# Shaping a nanobody against GTP-dependent dephospho-CoA kinase

The target is the GTP-dependent dephospho-CoA kinase of a Nitrososphaerota archaeon: MEVKNLPEKYRDFLKRPFGELITSSKPSLQEINSIIKDPSYLITVGDASSENISELGIKSNIQIIDLMERRNKRTFPNLTWNEKRSINNPPGTLSTESIILLRDLIKQKIDSLIIVDGEEDLLALPSILFAPINAHVLYGQPNEGLVIVSITESLKVKVYDILSEMGFDKNILKY

The starting binder is a nanobody of 113 residues: EVQLVESGGGVVQPGGSLRLSCVASRIISRIKAMAWYRQTPGNQRDWLATINSYGRTKYADSVKGRFTVSRDNAKNTVYLQMNSLRPEDTALYYCRDNLYDYWGQGTLVTVSS

Predicted structure:
């Protein structure tokens, strides 16, 4: 399994949100709808963000979880998904396997639950890269709240550059 | 199916320590995530800590710095080391396989003078 580490120069950069931050510990439907105004393709990254969004009745096209923070609620986010996939992504890394899976699921518009063995945080990067323009990627910012990323071409270019500097082959990064 | 058996509960004074054990019927290195929860009467179970197959750990804010989750693959056991115990830590403590929602029967911890 081929994996890449995030270069040190990007660690502090990635601590800042890639999108709009809702600083509530449990975002309301109104707060989310103020940012996501039209129906769109939606990806949630993280156990808490996936559970919170599902509890509000919002359907995600892709949920990415690592099982590390399962509150005392029911097991998985709502089981409305047609596809369930398991992937290995060692902590602190991003695997080629994860990038290829996300690319293929997003391009084929296959609504999926992805269960990550390891750590799911960096999967936000390929999610942003491959998601359609005007899609949204939601993830938890530790100790700060929920980030909602609205996908633009300029953001995809920035993420492409990050993934390329991590050492991934440009052919797997083609979006 | 997996069976999980907690042990190590008991009575301890405030400020004391206990180490809980969770023995699994399956090889724990193949279980994606094992977690500890606790429950007081009339309340939902509260998540405390998780350890995954890579040894990565995560803690609830209420116990961070006082509780440590660890594992010993040779003994097929996950541990919860609890330090600086307080009366509010009195609860029934459970371990859980977070993927398949398998729970142990629980072990009782009482913190009182």

The starting site spans target residues D66 to R70, the target prolines P90 and P91, and the target stretch from I115 to E119. It mixes nonpolar side chains with acidic ones and exposed backbone. The binder's CDR2 loop lies across target M68, P91 and D117, while CDR1 and CDR3 meet target L67. Numbering is sequential along each chain and follows no antibody scheme.

All structures and outcomes here are predictions from models, untested by experiment. Each design makes one or more replacements in the incumbent, the best binder so far, and is compared with it.

## CDR2 and its neighbors

Design 1 combines S53K, R56F and K58M. Binder S53 hydrogen-bonds to target D117, binder R56 forms salt bridges with target D66 and E119, and binder K58 pairs with target E69. Predicted affinity decreases sharply, and no reliable binding pose emerges. Giving up these polar partners of an acidic surface is a plausible cause, though no single replacement can be blamed.

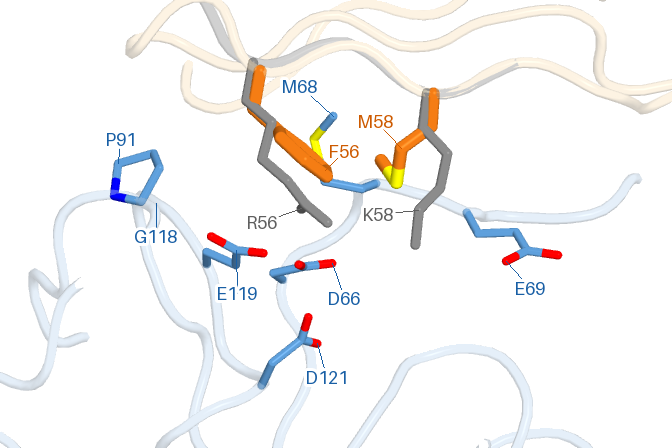
R56F and K58M overlaid on the incumbent's pose near target D66, E69 and E119, with old side chains gray, new ones orange and target residues blue. Each close-up shows one of several predicted models, with close polar atoms joined by dashes; only those that persist from model to model count as bonds in the text.

Design 2 makes K32Y, I51F and R56Y. Binder K32 grazes the target around D117 and binder I51 brushes target M68, whereas binder R56 holds its salt bridges and rests against target M68 and P91. The design underperforms badly in silico and cannot be placed with confidence. Loss of the arginine is again a suspect, but the other new rings may also fit poorly.

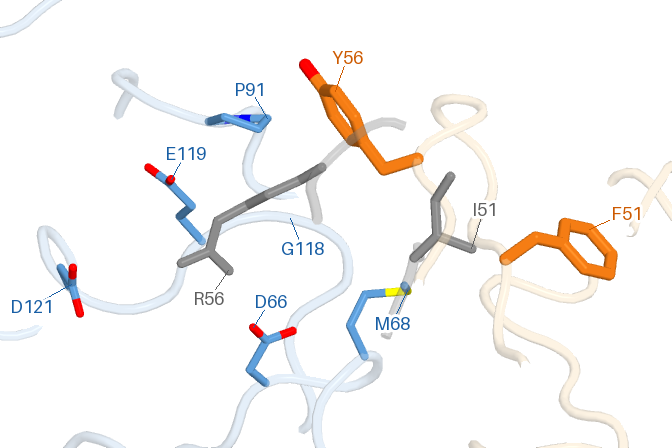
R56Y and I51F, with target D66, M68, P91 and E119.

Design 3 tests Y54V. The binder's tyrosine lies against target P90, P91, D117 and G118. Predicted affinity decreases greatly, leaving the pose uncertain. Prolines and glycine offer a good resting surface for a flat aromatic ring, and valine is probably too short to cover it.

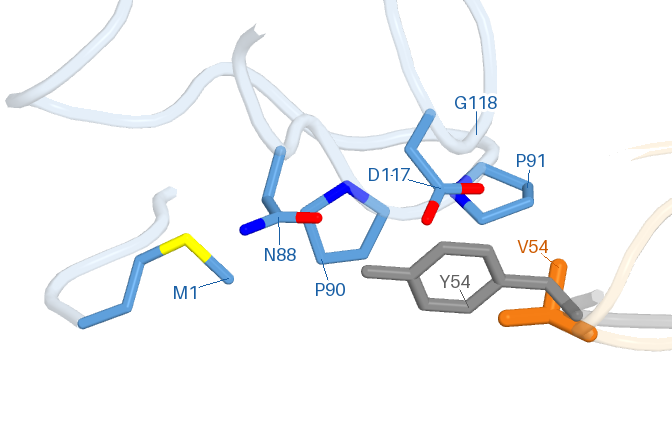
Y54V overlaid on the incumbent's pose, beside target P90, P91, D117 and G118.

Design 4 moves one residue along with S53V, replacing the serine that hydrogen-bonds to target D117. It underperforms by a wide margin in silico, with no convincing complex. Valine has no hydroxyl to offer the carboxylate, and its branched side chain may also crowd it.

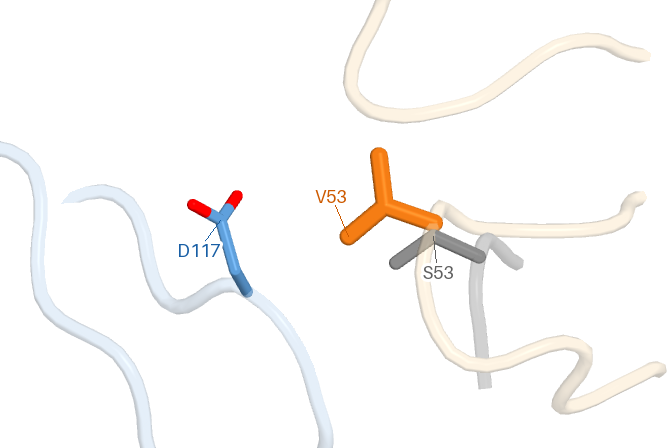
S53V next to target D117.

## CDR3 and the surface at target L67 and I115

Design 5 carries L99R, at a leucine that nestles against target L67 and I115. A large decrease in predicted affinity follows, and the binder has no dependable placement. The likely difficulty is that arginine brings a charge onto a nonpolar patch, where little would compensate it for shedding water.

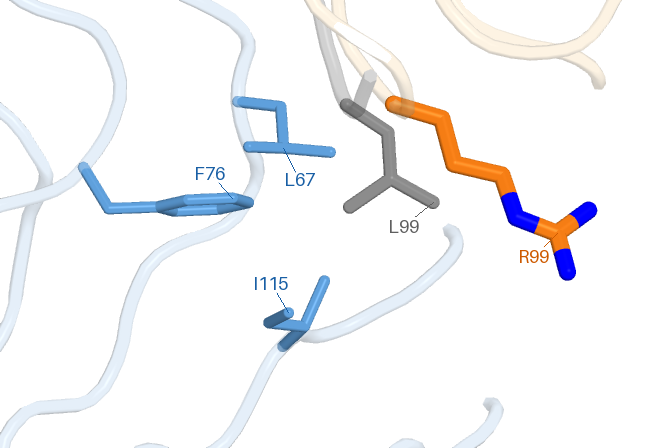
L99R overlaid on the incumbent's pose, facing target L67, F76 and I115.

Design 6 joins K32G, N98L and L99W. Binder K32 is only lightly engaged, binder N98 hydrogen-bonds to target R70 and the backbone of target L67, and binder L99 covers the nonpolar patch. In silico the combination underperforms severely. No trustworthy pose is available, so contacts cannot show which replacement, or which pairing of them, is responsible.

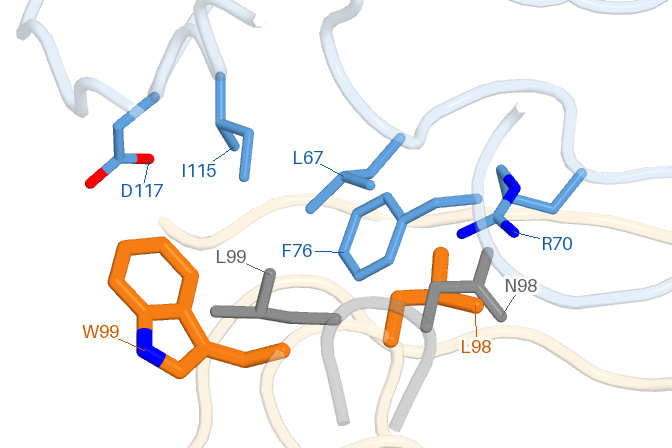
L99W and N98L overlaid on the incumbent's pose, near target L67, R70 and I115.

Design 7 makes L99W alone, again at the leucine touching target L67 and I115. Predicted affinity increases, and this design displaces the starting binder as incumbent. The tryptophan keeps those contacts and extends to target V116 and D117. Elsewhere, binder R30 gains a salt bridge to target D117, while binder K58 loses its bridge to target E69. The broader ring probably helps by covering more surface. The loss in design 6 therefore depended on at least one of its other replacements.

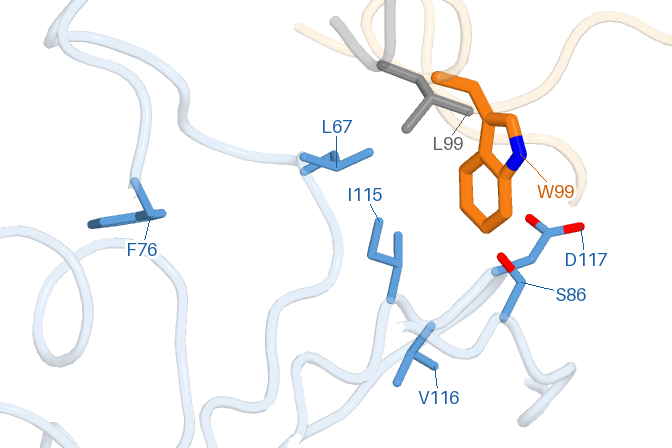
L99W among target L67, I115, V116 and D117.

## Around target M68 and D117

Design 8 introduces T50I. The threonine touches target M68 and hydrogen-bonds to its backbone. This design underperforms the incumbent in silico. Isoleucine preserves the touch but cannot make the bond, which may explain the decline. Neighboring contacts also move: binder A33 leaves target L67, and binder Y37 switches its hydrogen bond from the backbone of target R70 to that of R71.

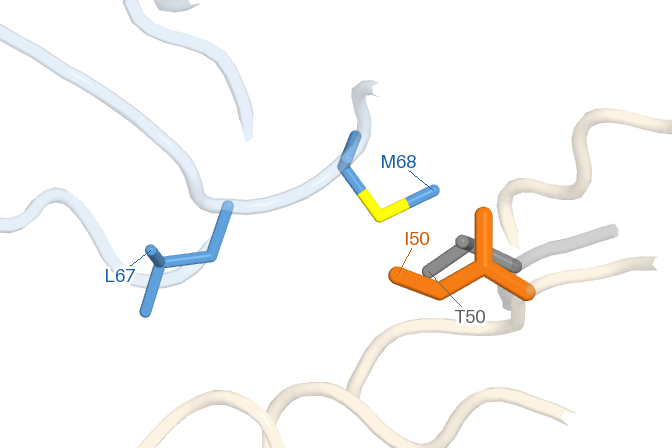
T50I beside target L67 and M68.

Design 9 makes K32H, where the incumbent's lysine now leans on target D117. Predicted affinity decreases steeply. Histidine only skims that aspartate, and binder W99 loses contact with target V116, although binder R30 gains a hydrogen bond to target N88. In this setting, a long, positive side chain may suit the acidic neighborhood better than a shorter, mostly neutral ring.

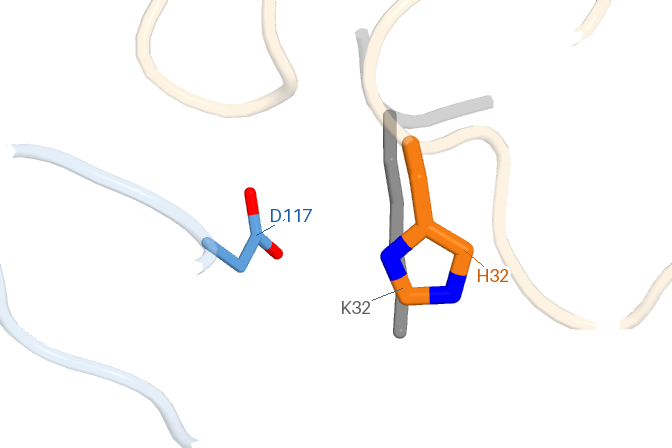
K32H near target D117.

Design 10 enlarges a residue touching target L67 through A33V. Predicted affinity is essentially unchanged, so the incumbent stays. Valine keeps the contact, and the backbone of binder S53 gains a hydrogen bond to target D117, but binder R30 and K32 lose their hold on that same aspartate. Gains and losses appear to cancel.

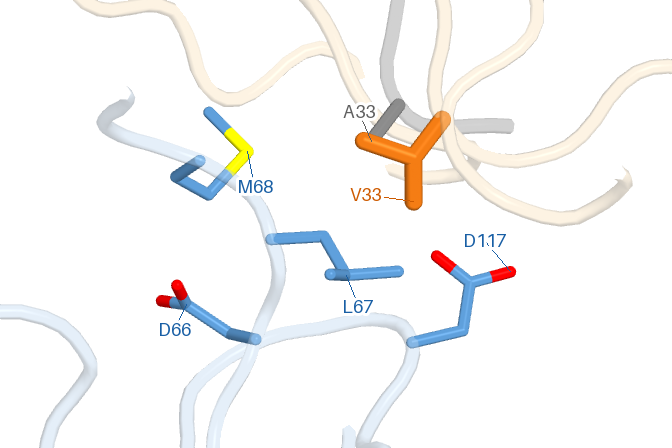
A33V with target D66, L67, M68 and D117.

Design 11 applies Y54N to the ring covering target P90, P91, D117 and G118. It underperforms heavily in silico and yields no credible pose. A small polar residue thus fares like the small nonpolar valine, suggesting that the size and flat face of tyrosine are what matter.

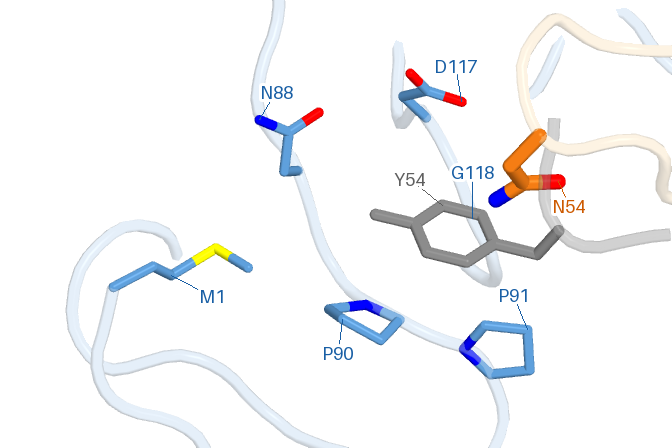
Y54N beside target P90, P91, D117 and G118.

Design 12 uses R56I to change only the arginine that bridges to target D66 and E119 and lies along target M68 and P91. The decrease in predicted affinity is large. Isoleucine retains just the contact with target P91. Both reach and positive charge seem important, consistent with designs 1 and 2, which also gave up this arginine.

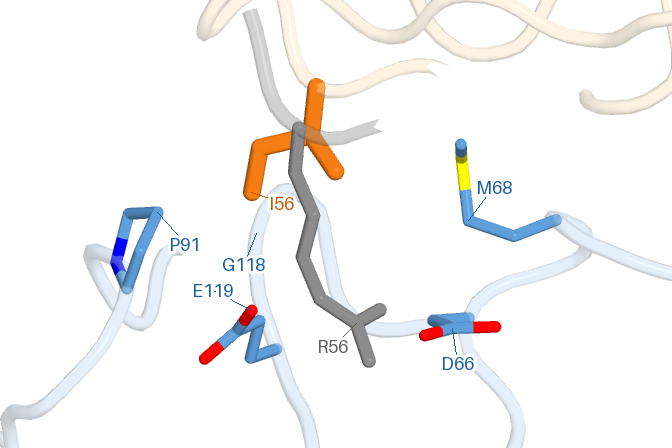
R56I among target D66, M68, P91 and E119.

## Across the three binding loops

Design 13 places Y100E in CDR3, at a residue with no persistent target contact. It outperforms the incumbent in silico, and Y100E is carried forward with L99W. The glutamate makes no lasting contact either, so the interface contacts do not explain the gain.

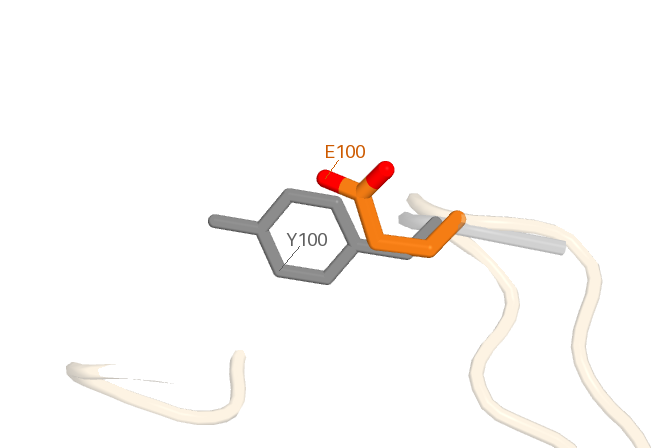
Y100E, with no target residue close enough to be drawn.

Design 14 combines K32H, A33L and N98L. In the incumbent, binder K32 rests on target D117, binder A33 hardly reaches target D66 and L67, and binder N98 hydrogen-bonds with target L67 and R70. Predicted affinity increases, and all three replacements enter the new incumbent.

The pose shifts. Binder L33 meets target D117 and binder L98 settles against target L67, while binder H32 remains peripheral. In the binder's framework, Y37 now hydrogen-bonds to the backbone of target T75, and D46 touches target K73. The hydrogen bond from binder T50 to target M68 is lost. The leucines may support a different fit, but their contributions cannot be separated. K32H, costly alone in design 9, is accommodated here, so a replacement's effect may depend on its neighbors and the pose.

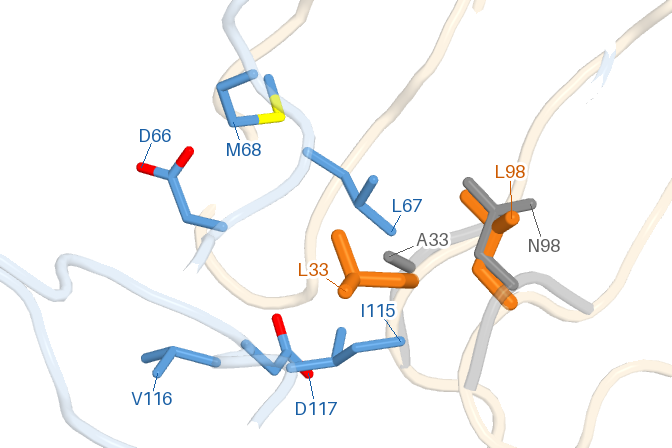
A33L and N98L, with the old binder overlaid on the new pose, near target L67, I115 and D117.

Design 15 brings together T50Y, N52W and W99D. Binder T50 contacts target M68, and binder N52 sits at the fringe of target D117 and G118. Binder W99 now spreads over target S86, I87, N88 and D117, with its backbone bonded to target S86. The design underperforms drastically in silico, and its pose is unresolved. Aspartate would sacrifice the ring's coverage and bring negative charge near target D117, while the bulky CDR2 replacements could clash. Any of these might contribute.

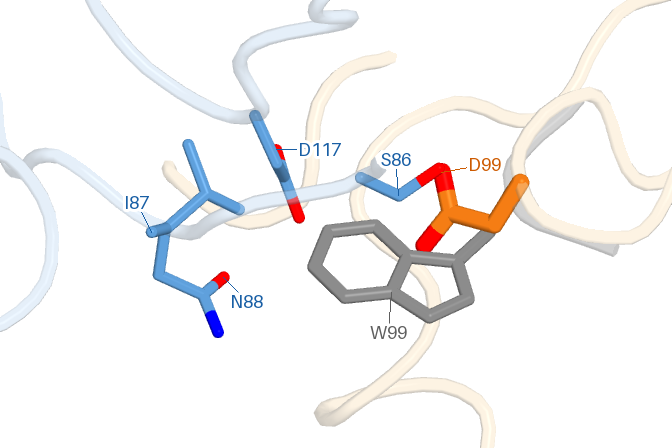
W99D overlaid on the incumbent's pose, against target S86, I87, N88 and D117.

## Along the target loop from D66 to F76

Design 16 makes the conservative replacement K58R, at a lysine lying against target M68. Predicted affinity holds about level, and the incumbent is retained. Arginine hydrogen-bonds to the backbone of target L67, N72, R74 and T75, but the framework contacts rearrange, with binder D46 leaving target K73 and binder Y37 losing its bond to the target T75 backbone. The new bonds may simply be traded for existing interactions.

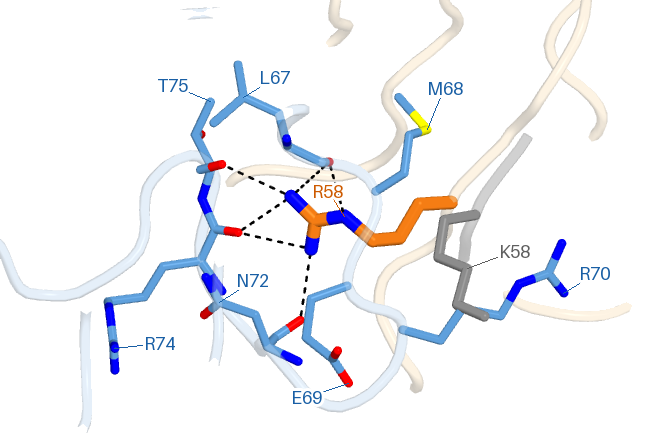
K58R along target L67, M68, N72, R74 and T75.

Design 17 tests R96L, where the arginine hydrogen-bonds to the backbone of target T75. Predicted affinity decreases markedly. Leucine finds no stable contact, and the backbone-to-backbone hydrogen bond between binder W47 and target K73 also disappears. Although binder R96 began close to the like charge of target R70, in the shifted pose it seems to help hold this loop against the framework.

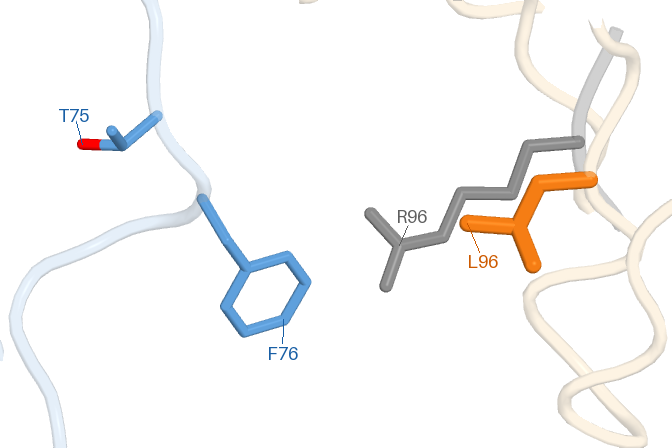
R96L near target T75 and F76.

Design 18 makes L33K, at the leucine resting against target D117. It underperforms strongly in silico. Lysine hydrogen-bonds to the backbone of target D66 and V116 and touches target L67, M68 and D117, yet binder Y37 and D46 lose their respective contacts with target T75 and K73. The cost of confining a charge, together with the lost framework contacts, may outweigh the local gains.

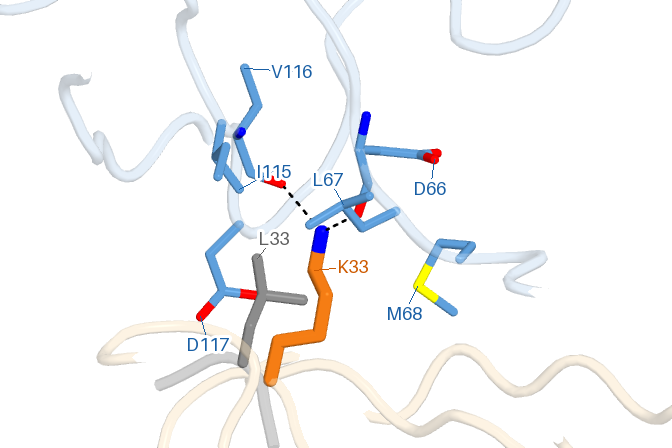
L33K among target D66, L67, M68, V116 and D117.

## The interface as a whole

The best binder overall is design 14, which carries K32H, A33L, N98L, L99W and Y100E. It far outperforms the starting nanobody in silico, and its interface is predicted with confidence.

Its sequence is: EVQLVESGGGVVQPGGSLRLSCVASRIISRIHLMAWYRQTPGNQRDWLATINSYGRTKYADSVKGRFTVSRDNAKNTVYLQMNSLRPEDTALYYCRDLWEDYWGQGTLVTVSS

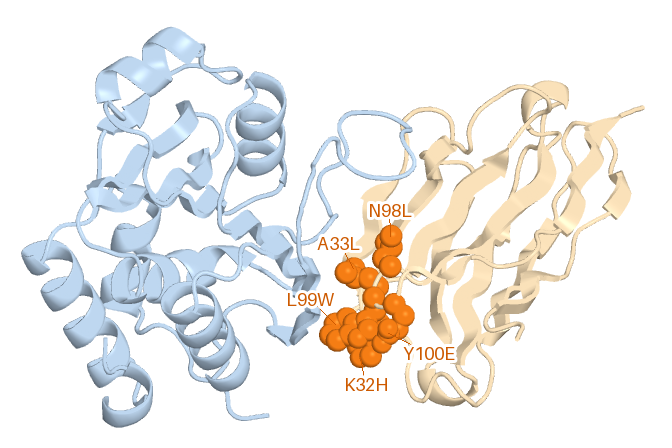
The whole final complex, with the target pale blue, the binder pale orange and side chains that differ from the start shown as orange spheres.

The predictions favor keeping three features of the binder's CDR2: a small hydrogen-bonding S53 for target D117, an aromatic Y54 over target P90 and P91, and a long, positive R56 reaching target D66. In CDR3 they favor a broad tryptophan at position 99, which in the final pose covers target S86 to N88, and an arginine at 96 for the backbone of target T75. Binder framework residues Y37, D46, W47 and W103 complete the interface around target K73 and T75.

Leucines at binder positions 33 and 98 are favored as part of a set with H32, and binder E100 is favored for reasons the contacts leave open. Binder T50 is preferred to isoleucine, at least in the earlier pose, while position 58 accepts lysine or arginine.

The models argue against shrinking binder Y54, making binder S53, R56 or R96 nonpolar, or placing lysine at binder position 33 or a charge at 99. They favor added contacts chiefly when the rest of the interface can accommodate them, since extra hydrogen bonds alone do not ensure higher predicted affinity.